User: The target is a bacterial plasmid stabilization protein, and its site is a mostly helical surface bordered by a strand.

Target sequence: MKYNIELAQEAAADVDELFYADKKLLARILKKIESLADNPREGKALTGNHKGEFSLRVGAYRIVYELNTSGHIIFILTIKHRKHVY

Starting nanobody sequence: EVQLVESGGGVVQPGGSLRLSCAASGFTFSDYNMYWYRQAAGIERELIASITSIGITIYVDSVKGRFTISRDNSENTMYLQMNSLRAEDTGLYYCASSRGYAAPDDDGPDYWGQGTLVTVSS

Predicted complex (target, then binder):
Amino acid sequence: MKYNIELAQEAAADVDELFYADKKLLARILKKIESLADNPREGKALTGNHKGEFSLRVGAYRIVYELNTSGHIIFILTIKHRKHVY
Amino acid sequence: EVQLVESGGGVVQPGGSLRLSCAASGFTFSDYNMYWYRQAAGIERELIASITSIGITIYVDSVKGRFTISRDNSENTMYLQMNSLRAEDTGLYYCASSRGYAAPDDDGPDYWGQGTLVTVSS
């Protein structure tokens, strides 16, 4: 069952920044998010202060997200270079 | 055969609103990324908004906060709600689509409509 994608305000700003900084990387990230809608648990489950969140790699970038399994929603929290994620 | 048909263009006063539609056929609409481009007289066609197959929206700065792109996969239709229109928004508005996301510095979308004219004048 395909999940719906929603972006937090910070993730939307991250997309806007990538649109101007590296459009080809953004295209790769968008394709990966598309595949995530069909496989929401593809990301690595995070622990500690980020328990309940998942991280998915695209090159040096990480897509951090939460799942609302009852609502079938993937909530994208951030899309940042791995140095700025955790 | 892929077809993209724009509608909803017209003449409107500055500050007004207009809603464009793009009816799509000939492909699985839900798998495609959709785009609105605008062409003013004497300049090249420019991307103004896009919505991915998974609903992520991207706007150029000149339309952020004023324009809203949306899609209805059950109706194979994309929309552009244009509010707070300005004279600089006058132009021919094109619907476009592609299977993979067509970044503005690539060759652009694979399929194009014929355009619908928007004129903002007092």

How do the two meet?

Model: All structures and binding effects here are computed, not measured. Numbering runs sequentially along each chain, without an antibody scheme.

The binder's CDR2 lays I54, I56 and I58 across a hydrophobic patch formed by target I5, L7, V15, F19, L30 and I33. In CDR3, Y101 rests on target A27 and L30, and P104 on target F19 and K23. From the framework, D61 touches target Y20, and K64 forms a salt bridge with target D16.

User: What does I56F do to the binder?

Model: It is predicted to weaken binding greatly. I56 fits against target L7, L30 and I33, whereas the phenylalanine candidate cannot be placed reliably on the target. The rigid ring is probably too bulky for that space. The starting sequence remains the working design.

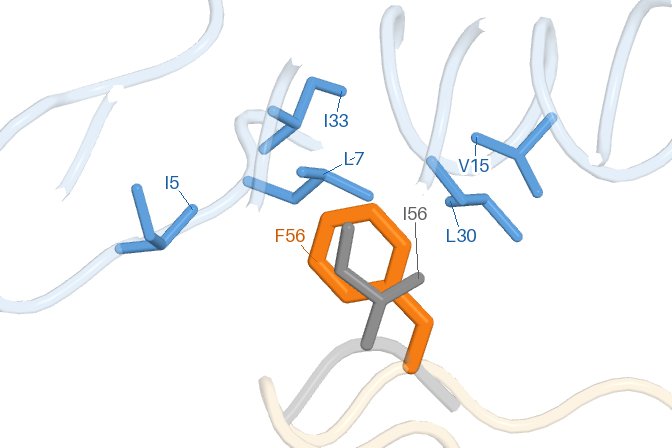
I56F is shown near target L7, L30 and I33, with the old side chain gray, the new one orange and target residues blue. Throughout, dashed lines are the polar contacts of just the one model drawn; the text goes by what most predictions agree on, which may be fewer bonds.

User: What about P104L in CDR3?

Model: Predicted binding is stronger. Proline touches target F19 and K23, while leucine keeps only F19. Binder Y101 gains contact with target K31 and a hydrogen bond to target E34, although binder T52 loses target L30 and binder S53 loses its bond to E34. Removing proline's backbone constraint may let the loop settle differently. P104L enters the working design.

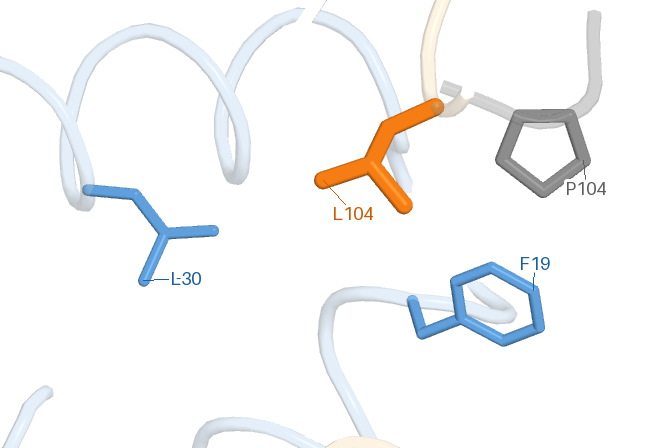
P104L is shown near target F19 and L30, with the old binder laid onto the new pose.

User: And I58F in CDR2?

Model: The calculation disfavors it. Phenylalanine keeps isoleucine's contacts with target V15 and F19 and also reaches L30. Those contacts do not explain the decline, though the ring may fit awkwardly against the helices. I58 stays.

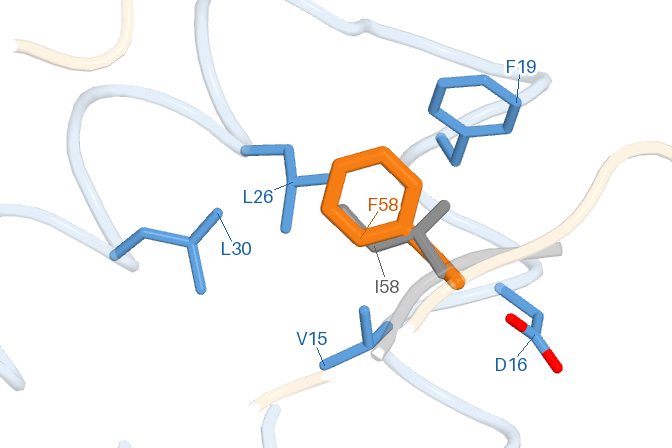
I58F appears beside target V15, F19 and L30.

User: How does Y101R/L104I/D105E fare?

Model: The modelled interface deteriorates sharply. In the working design, these CDR3 positions cover target F19, K24, A27, L30 and K31 and bond to E34. The candidate has no dependable bound arrangement, and the loss cannot be assigned to any single mutation. None is kept.

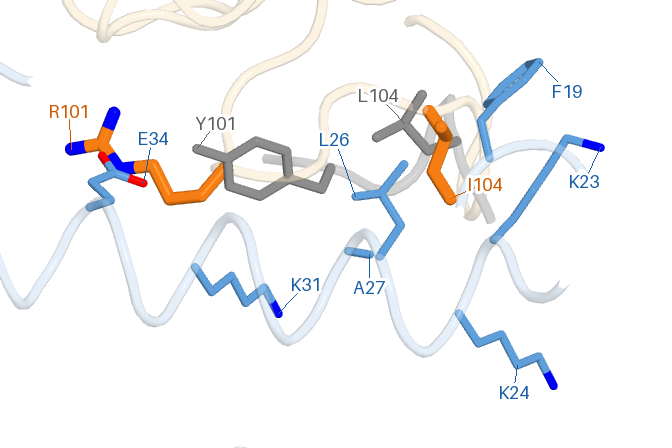
Y101R/L104I is shown near target F19, A27, K31 and E34, with the candidate laid onto the earlier design's pose.

User: What happens with I58F/Y101V/D106N?

Model: Predicted binding is much weaker. Beforehand, binder I58 sits on target V15 and F19, binder Y101 lies along a target helix, and binder D106 has no lasting contact. Afterward, the complex is too uncertain for contacts to be read. The working design is unchanged.

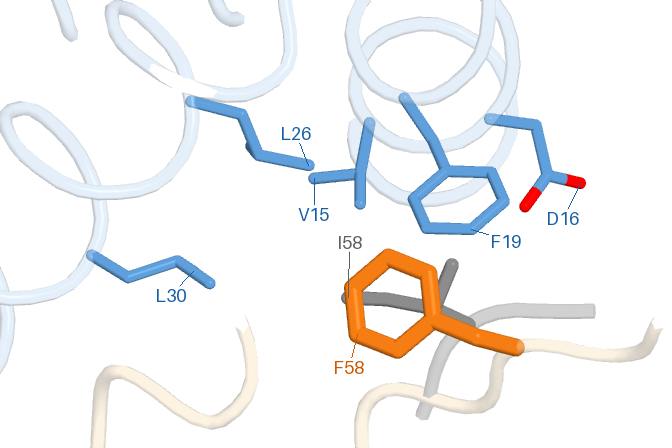
I58F from this candidate appears with target V15, F19 and L30.

User: What about T57M in CDR2?

Model: Predicted binding is about the same. Threonine only grazes target V15 and D16, and methionine grazes D16, so the longer side chain seems to find little to rest against. T57 is retained.

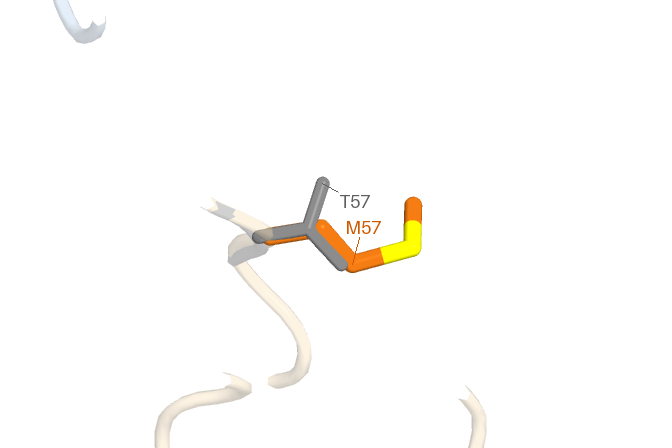
T57M is shown with no target residue close enough to draw.

User: And T52M/I56L/D105A?

Model: The predicted effect is positive. Binder position 52 loses its faint touch on target L30, and position 56 shifts from target I5, L7, L30 and I33 to V15 and L30. Alanine at 105 touches target K24, as aspartate does.

Elsewhere, salt bridges form from binder R99 to target E34 and from binder D106 to target K23, while binder I54 loses target I33 and E34. The new charge pairs may outweigh the lost packing, but this comparison isolates no mutation. All three join the working design.

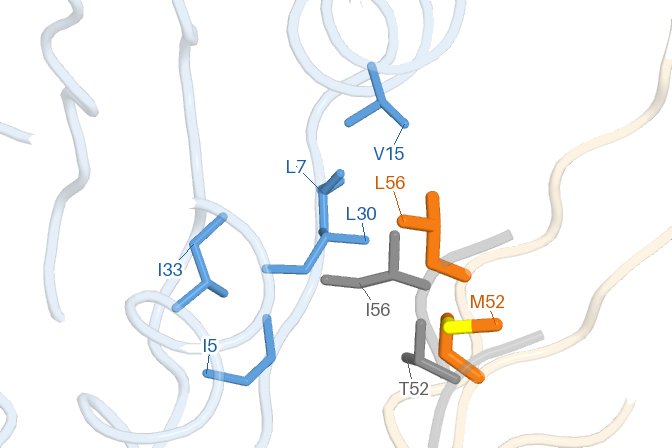
T52M/I56L is shown with target L7, V15, L30 and I33.

User: What does A105E do?

Model: It is predicted to weaken binding. Alanine's contact with target K24 gives way to glutamate's contact with target A27 and salt bridge to K31. Meanwhile, binder R99 and D106 lose their salt bridges, so the new charge pair seems to come at the expense of the rest of CDR3. A105 stays.

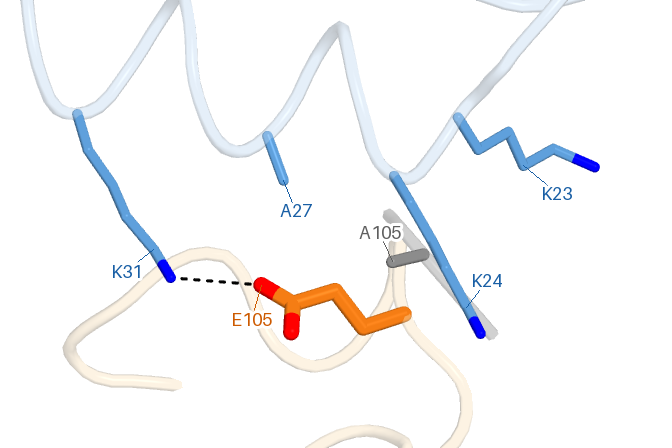
A105E appears among target K23, K24, A27 and K31.

User: How about Y101E/L104F/A105D?

Model: This candidate is strongly disfavored by the calculation. Binder position 101 keeps target A27 but loses L30, K31 and E34, and position 105 leaves target K24. Binder F104 spreads over target F19, K23, L26, A27 and L30, where leucine makes only glancing contact, but the salt bridges from binder R99 and D106 disappear. Placing a glutamate near target E34 may be repulsive, although the mutations are not separated. None carries forward.

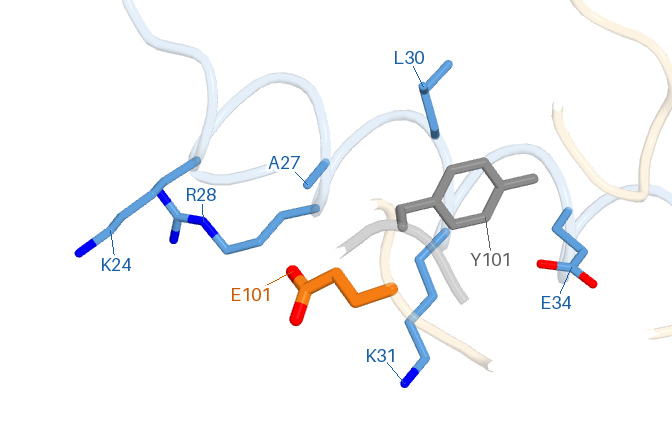
Y101E is shown beside target A27, L30, K31 and E34.

User: And I58S/Y101K/D106S?

Model: The predicted effect is strongly negative. The mutations replace the isoleucine on target V15 and F19, the tyrosine bonded to target E34, and the aspartate paired with target K23. No trustworthy placement emerges, plausibly because several supports go at once. The working design stands.

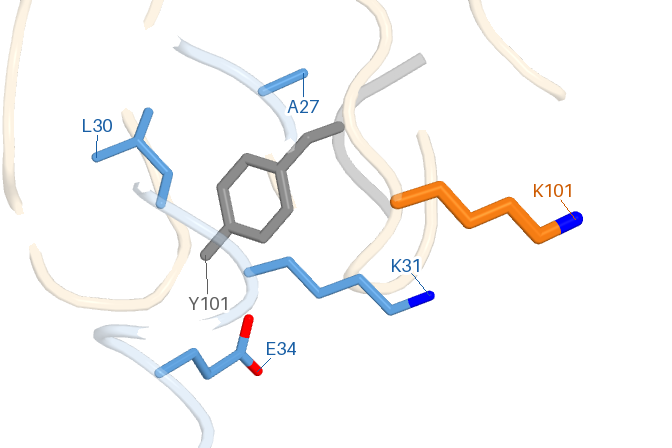
Y101K is shown near target A27, L30, K31 and E34, with the candidate laid onto the earlier design's pose.

User: What about L56I, which returns to the starting residue?

Model: The modelled interface improves. Isoleucine keeps target L30 and trades V15 for L7. Binder I54 regains target I33 and E34, and binder M52 now meets target L30. Leucine and isoleucine are the same size, so branching close to the backbone probably suits this spot. The result also suggests that the earlier gain comes from T52M, D105A or both. L56I is carried forward.

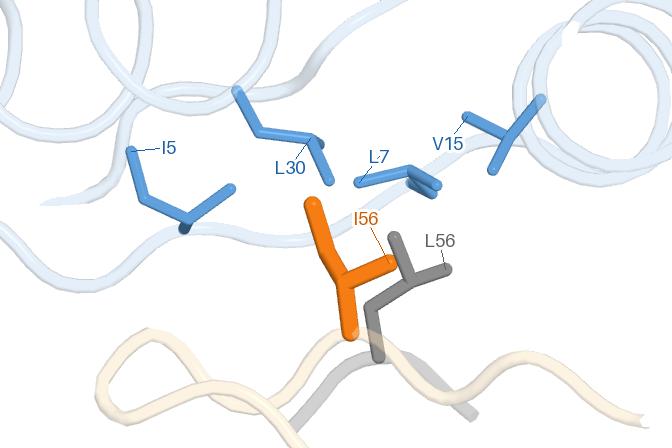
L56I appears with target I5, L7, V15 and L30.

User: How does D106E compare?

Model: The calculation finds little difference. In this working design, binder D106 merely brushes target K23, and glutamate makes no persistent contact. Lengthening a side chain at the fringe while keeping its charge appears to matter little. D106 remains.

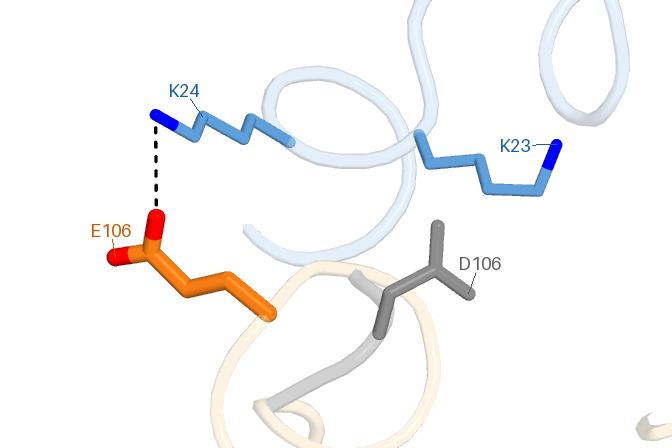
D106E is shown near target K23 and K24.

User: And L104Q?

Model: Predicted binding is far weaker. Leucine lightly touches target F19, K23 and L30, while glutamine only skims A27. The larger changes are indirect: binder R99 loses its salt bridge to target E34, and binder Y101 loses target K31 and its hydrogen bond to E34. A nonpolar residue here may help hold CDR3 in position. L104 is kept.

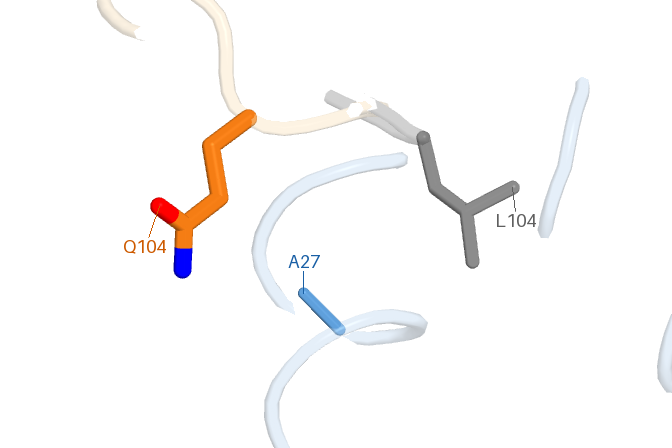
L104Q is shown near target A27, with the old binder laid onto the new pose.

User: What does D31S in CDR1 do?

Model: The predicted effect is essentially neutral. Neither aspartate nor serine stays in contact with the target, which is consistent with a position outside the interface. The working design keeps D31.

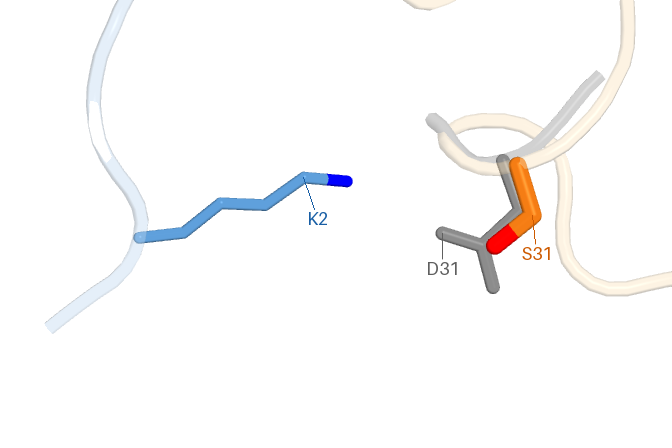
D31S appears with target K2.

User: What about I54F/I58M/Y59I?

Model: Together they are predicted to weaken binding substantially. Binder F54 adds target L30 to the existing I5, I33 and E34, and binder M58 adds target L26 and L30 to V15 and F19. Binder position 59 still grazes target F19 but no longer Y20. The added contacts do not account for the loss, though the new side chains might crowd CDR2. The candidate is set aside.

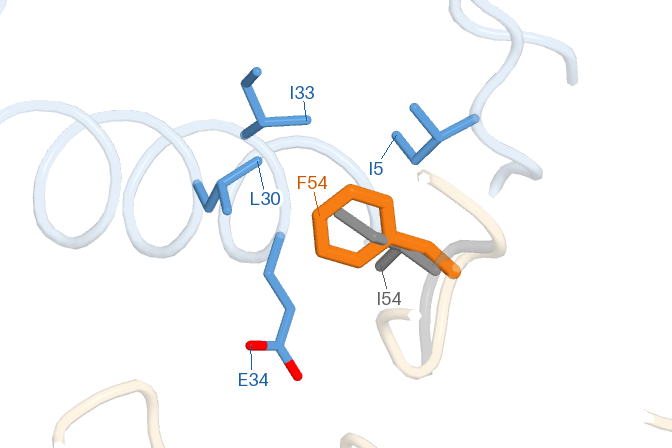
I54F is shown among target I5, L30, I33 and E34.

User: And L104Y?

Model: It is disfavored by the calculation. Tyrosine presses on target F19, K23 and L30, which leucine only brushes, and binder D106 gains a salt bridge to target K24. However, binder M52 leaves target L30 and binder A105 leaves K24. The ring may win its contacts by displacing its neighbors. Leucine stays.

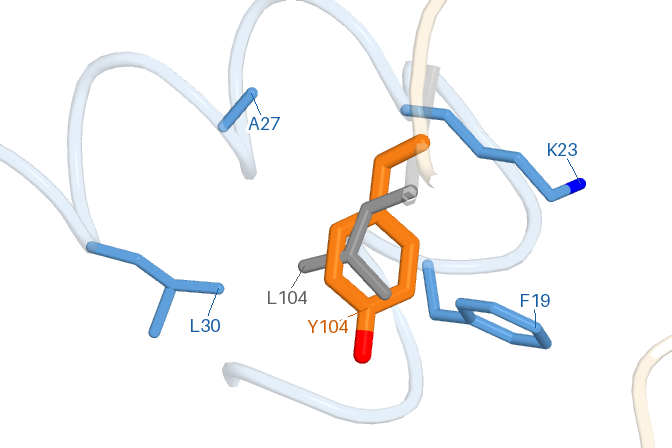
L104Y appears beside target F19, K23, A27 and L30.

User: How does I58F fare in the present working design?

Model: The modelled interface deteriorates markedly. Phenylalanine reaches target L26 and L30 as well as isoleucine's V15 and F19, but binder framework residue V60 loses its contact with F19. The ring is disfavored in both backgrounds where it is tried alone, which suggests limited room. I58 is retained.

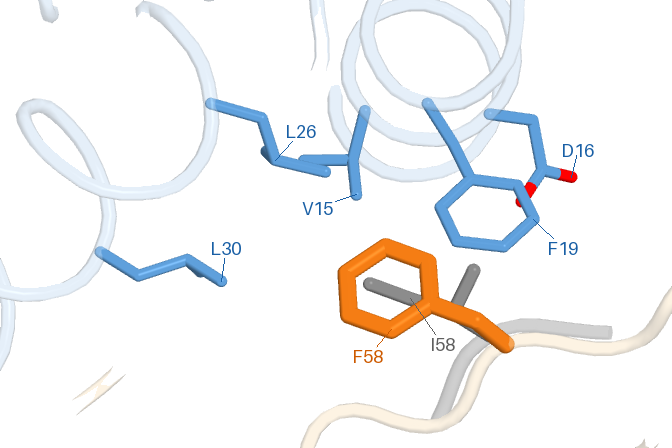
I58F is shown with target V15, F19, L26 and L30.

User: What about Y101F?

Model: Predicted binding is weaker. The ring still lies on target A27, L30, K31 and E34, but without the hydroxyl its hydrogen bond to E34 is gone. Binder S53 gains a bond to that glutamate, apparently without making up the difference. Tyrosine remains.

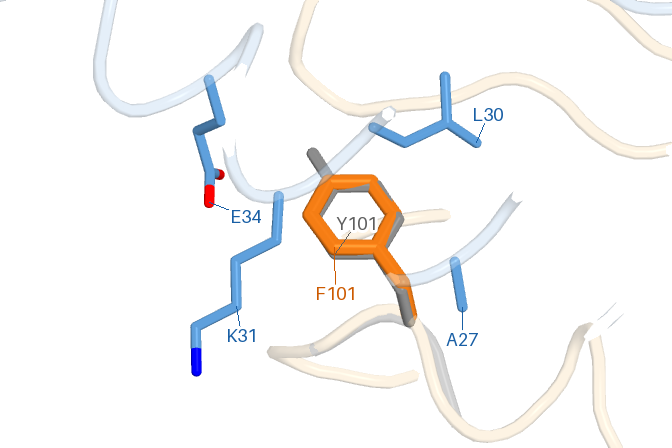
Y101F appears against target A27, L30, K31 and E34.

User: And Y101V?

Model: The predicted effect is large and negative. Valine keeps only target A27, losing L30, K31 and E34, and binder R99 loses its salt bridge to E34. Given the smaller penalty for phenylalanine, the ring's reach along the helix probably matters in addition to the hydroxyl. Y101 stays.

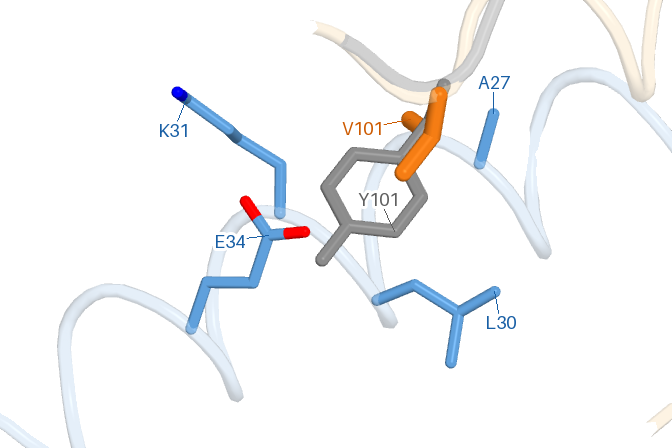
Y101V is shown near target A27, L30, K31 and E34.

User: Which design ranks best overall?

Model: It is the one that differs from the start by T52M/P104L/D105A. Its predicted binding is much stronger than the starting design's, and its interface is modelled with confidence.

Final sequence: EVQLVESGGGVVQPGGSLRLSCAASGFTFSDYNMYWYRQAAGIERELIASIMSIGITIYVDSVKGRFTISRDNSENTMYLQMNSLRAEDTGLYYCASSRGYAALADDGPDYWGQGTLVTVSS

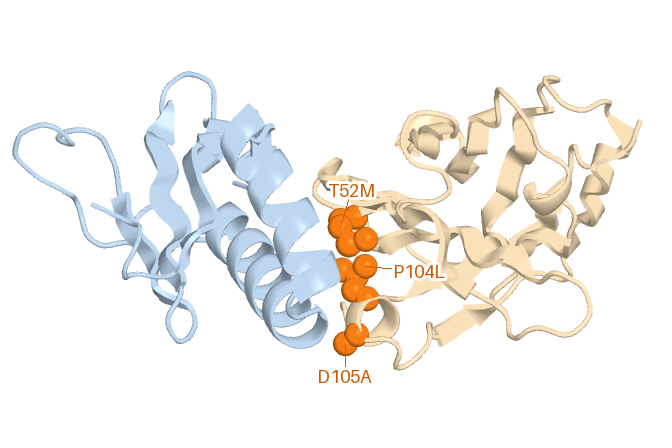
The final complex shows the target in pale blue and the binder in pale orange, with side chains that differ from the start as orange spheres.

User: What does this target want from a binder?

Model: The predictions favor aliphatic CDR2 side chains on the hydrophobic patch: I54 against target I5 and I33, I56 against target L7 and L30, and I58 against target V15 and F19. The evidence is clearest at 56 and 58, since 54 changes only in combination. Framework contacts from V60 to target F19, D61 to target Y20 and K64 to target D16 extend the interface, but no mutation tests them.

In CDR3, the predictions favor tyrosine at 101, with its ring along the helix and its hydroxyl bonded to target E34, which also pairs with binder R99. They favor leucine at 104 over proline, glutamine or tyrosine. Binder M52 and A105 are favored as a pair, while the changes tried alone at binder positions 31, 57 and 106 make little difference.

The calculations argue against phenylalanine at binder positions 56 and 58, leucine at 56, glutamate at 105, and removing the hydroxyl or ring at 101. On this surface, a larger side chain often touches more of the target yet weakens predicted binding, so its shape and its effect on neighboring contacts appear to matter more than its reach.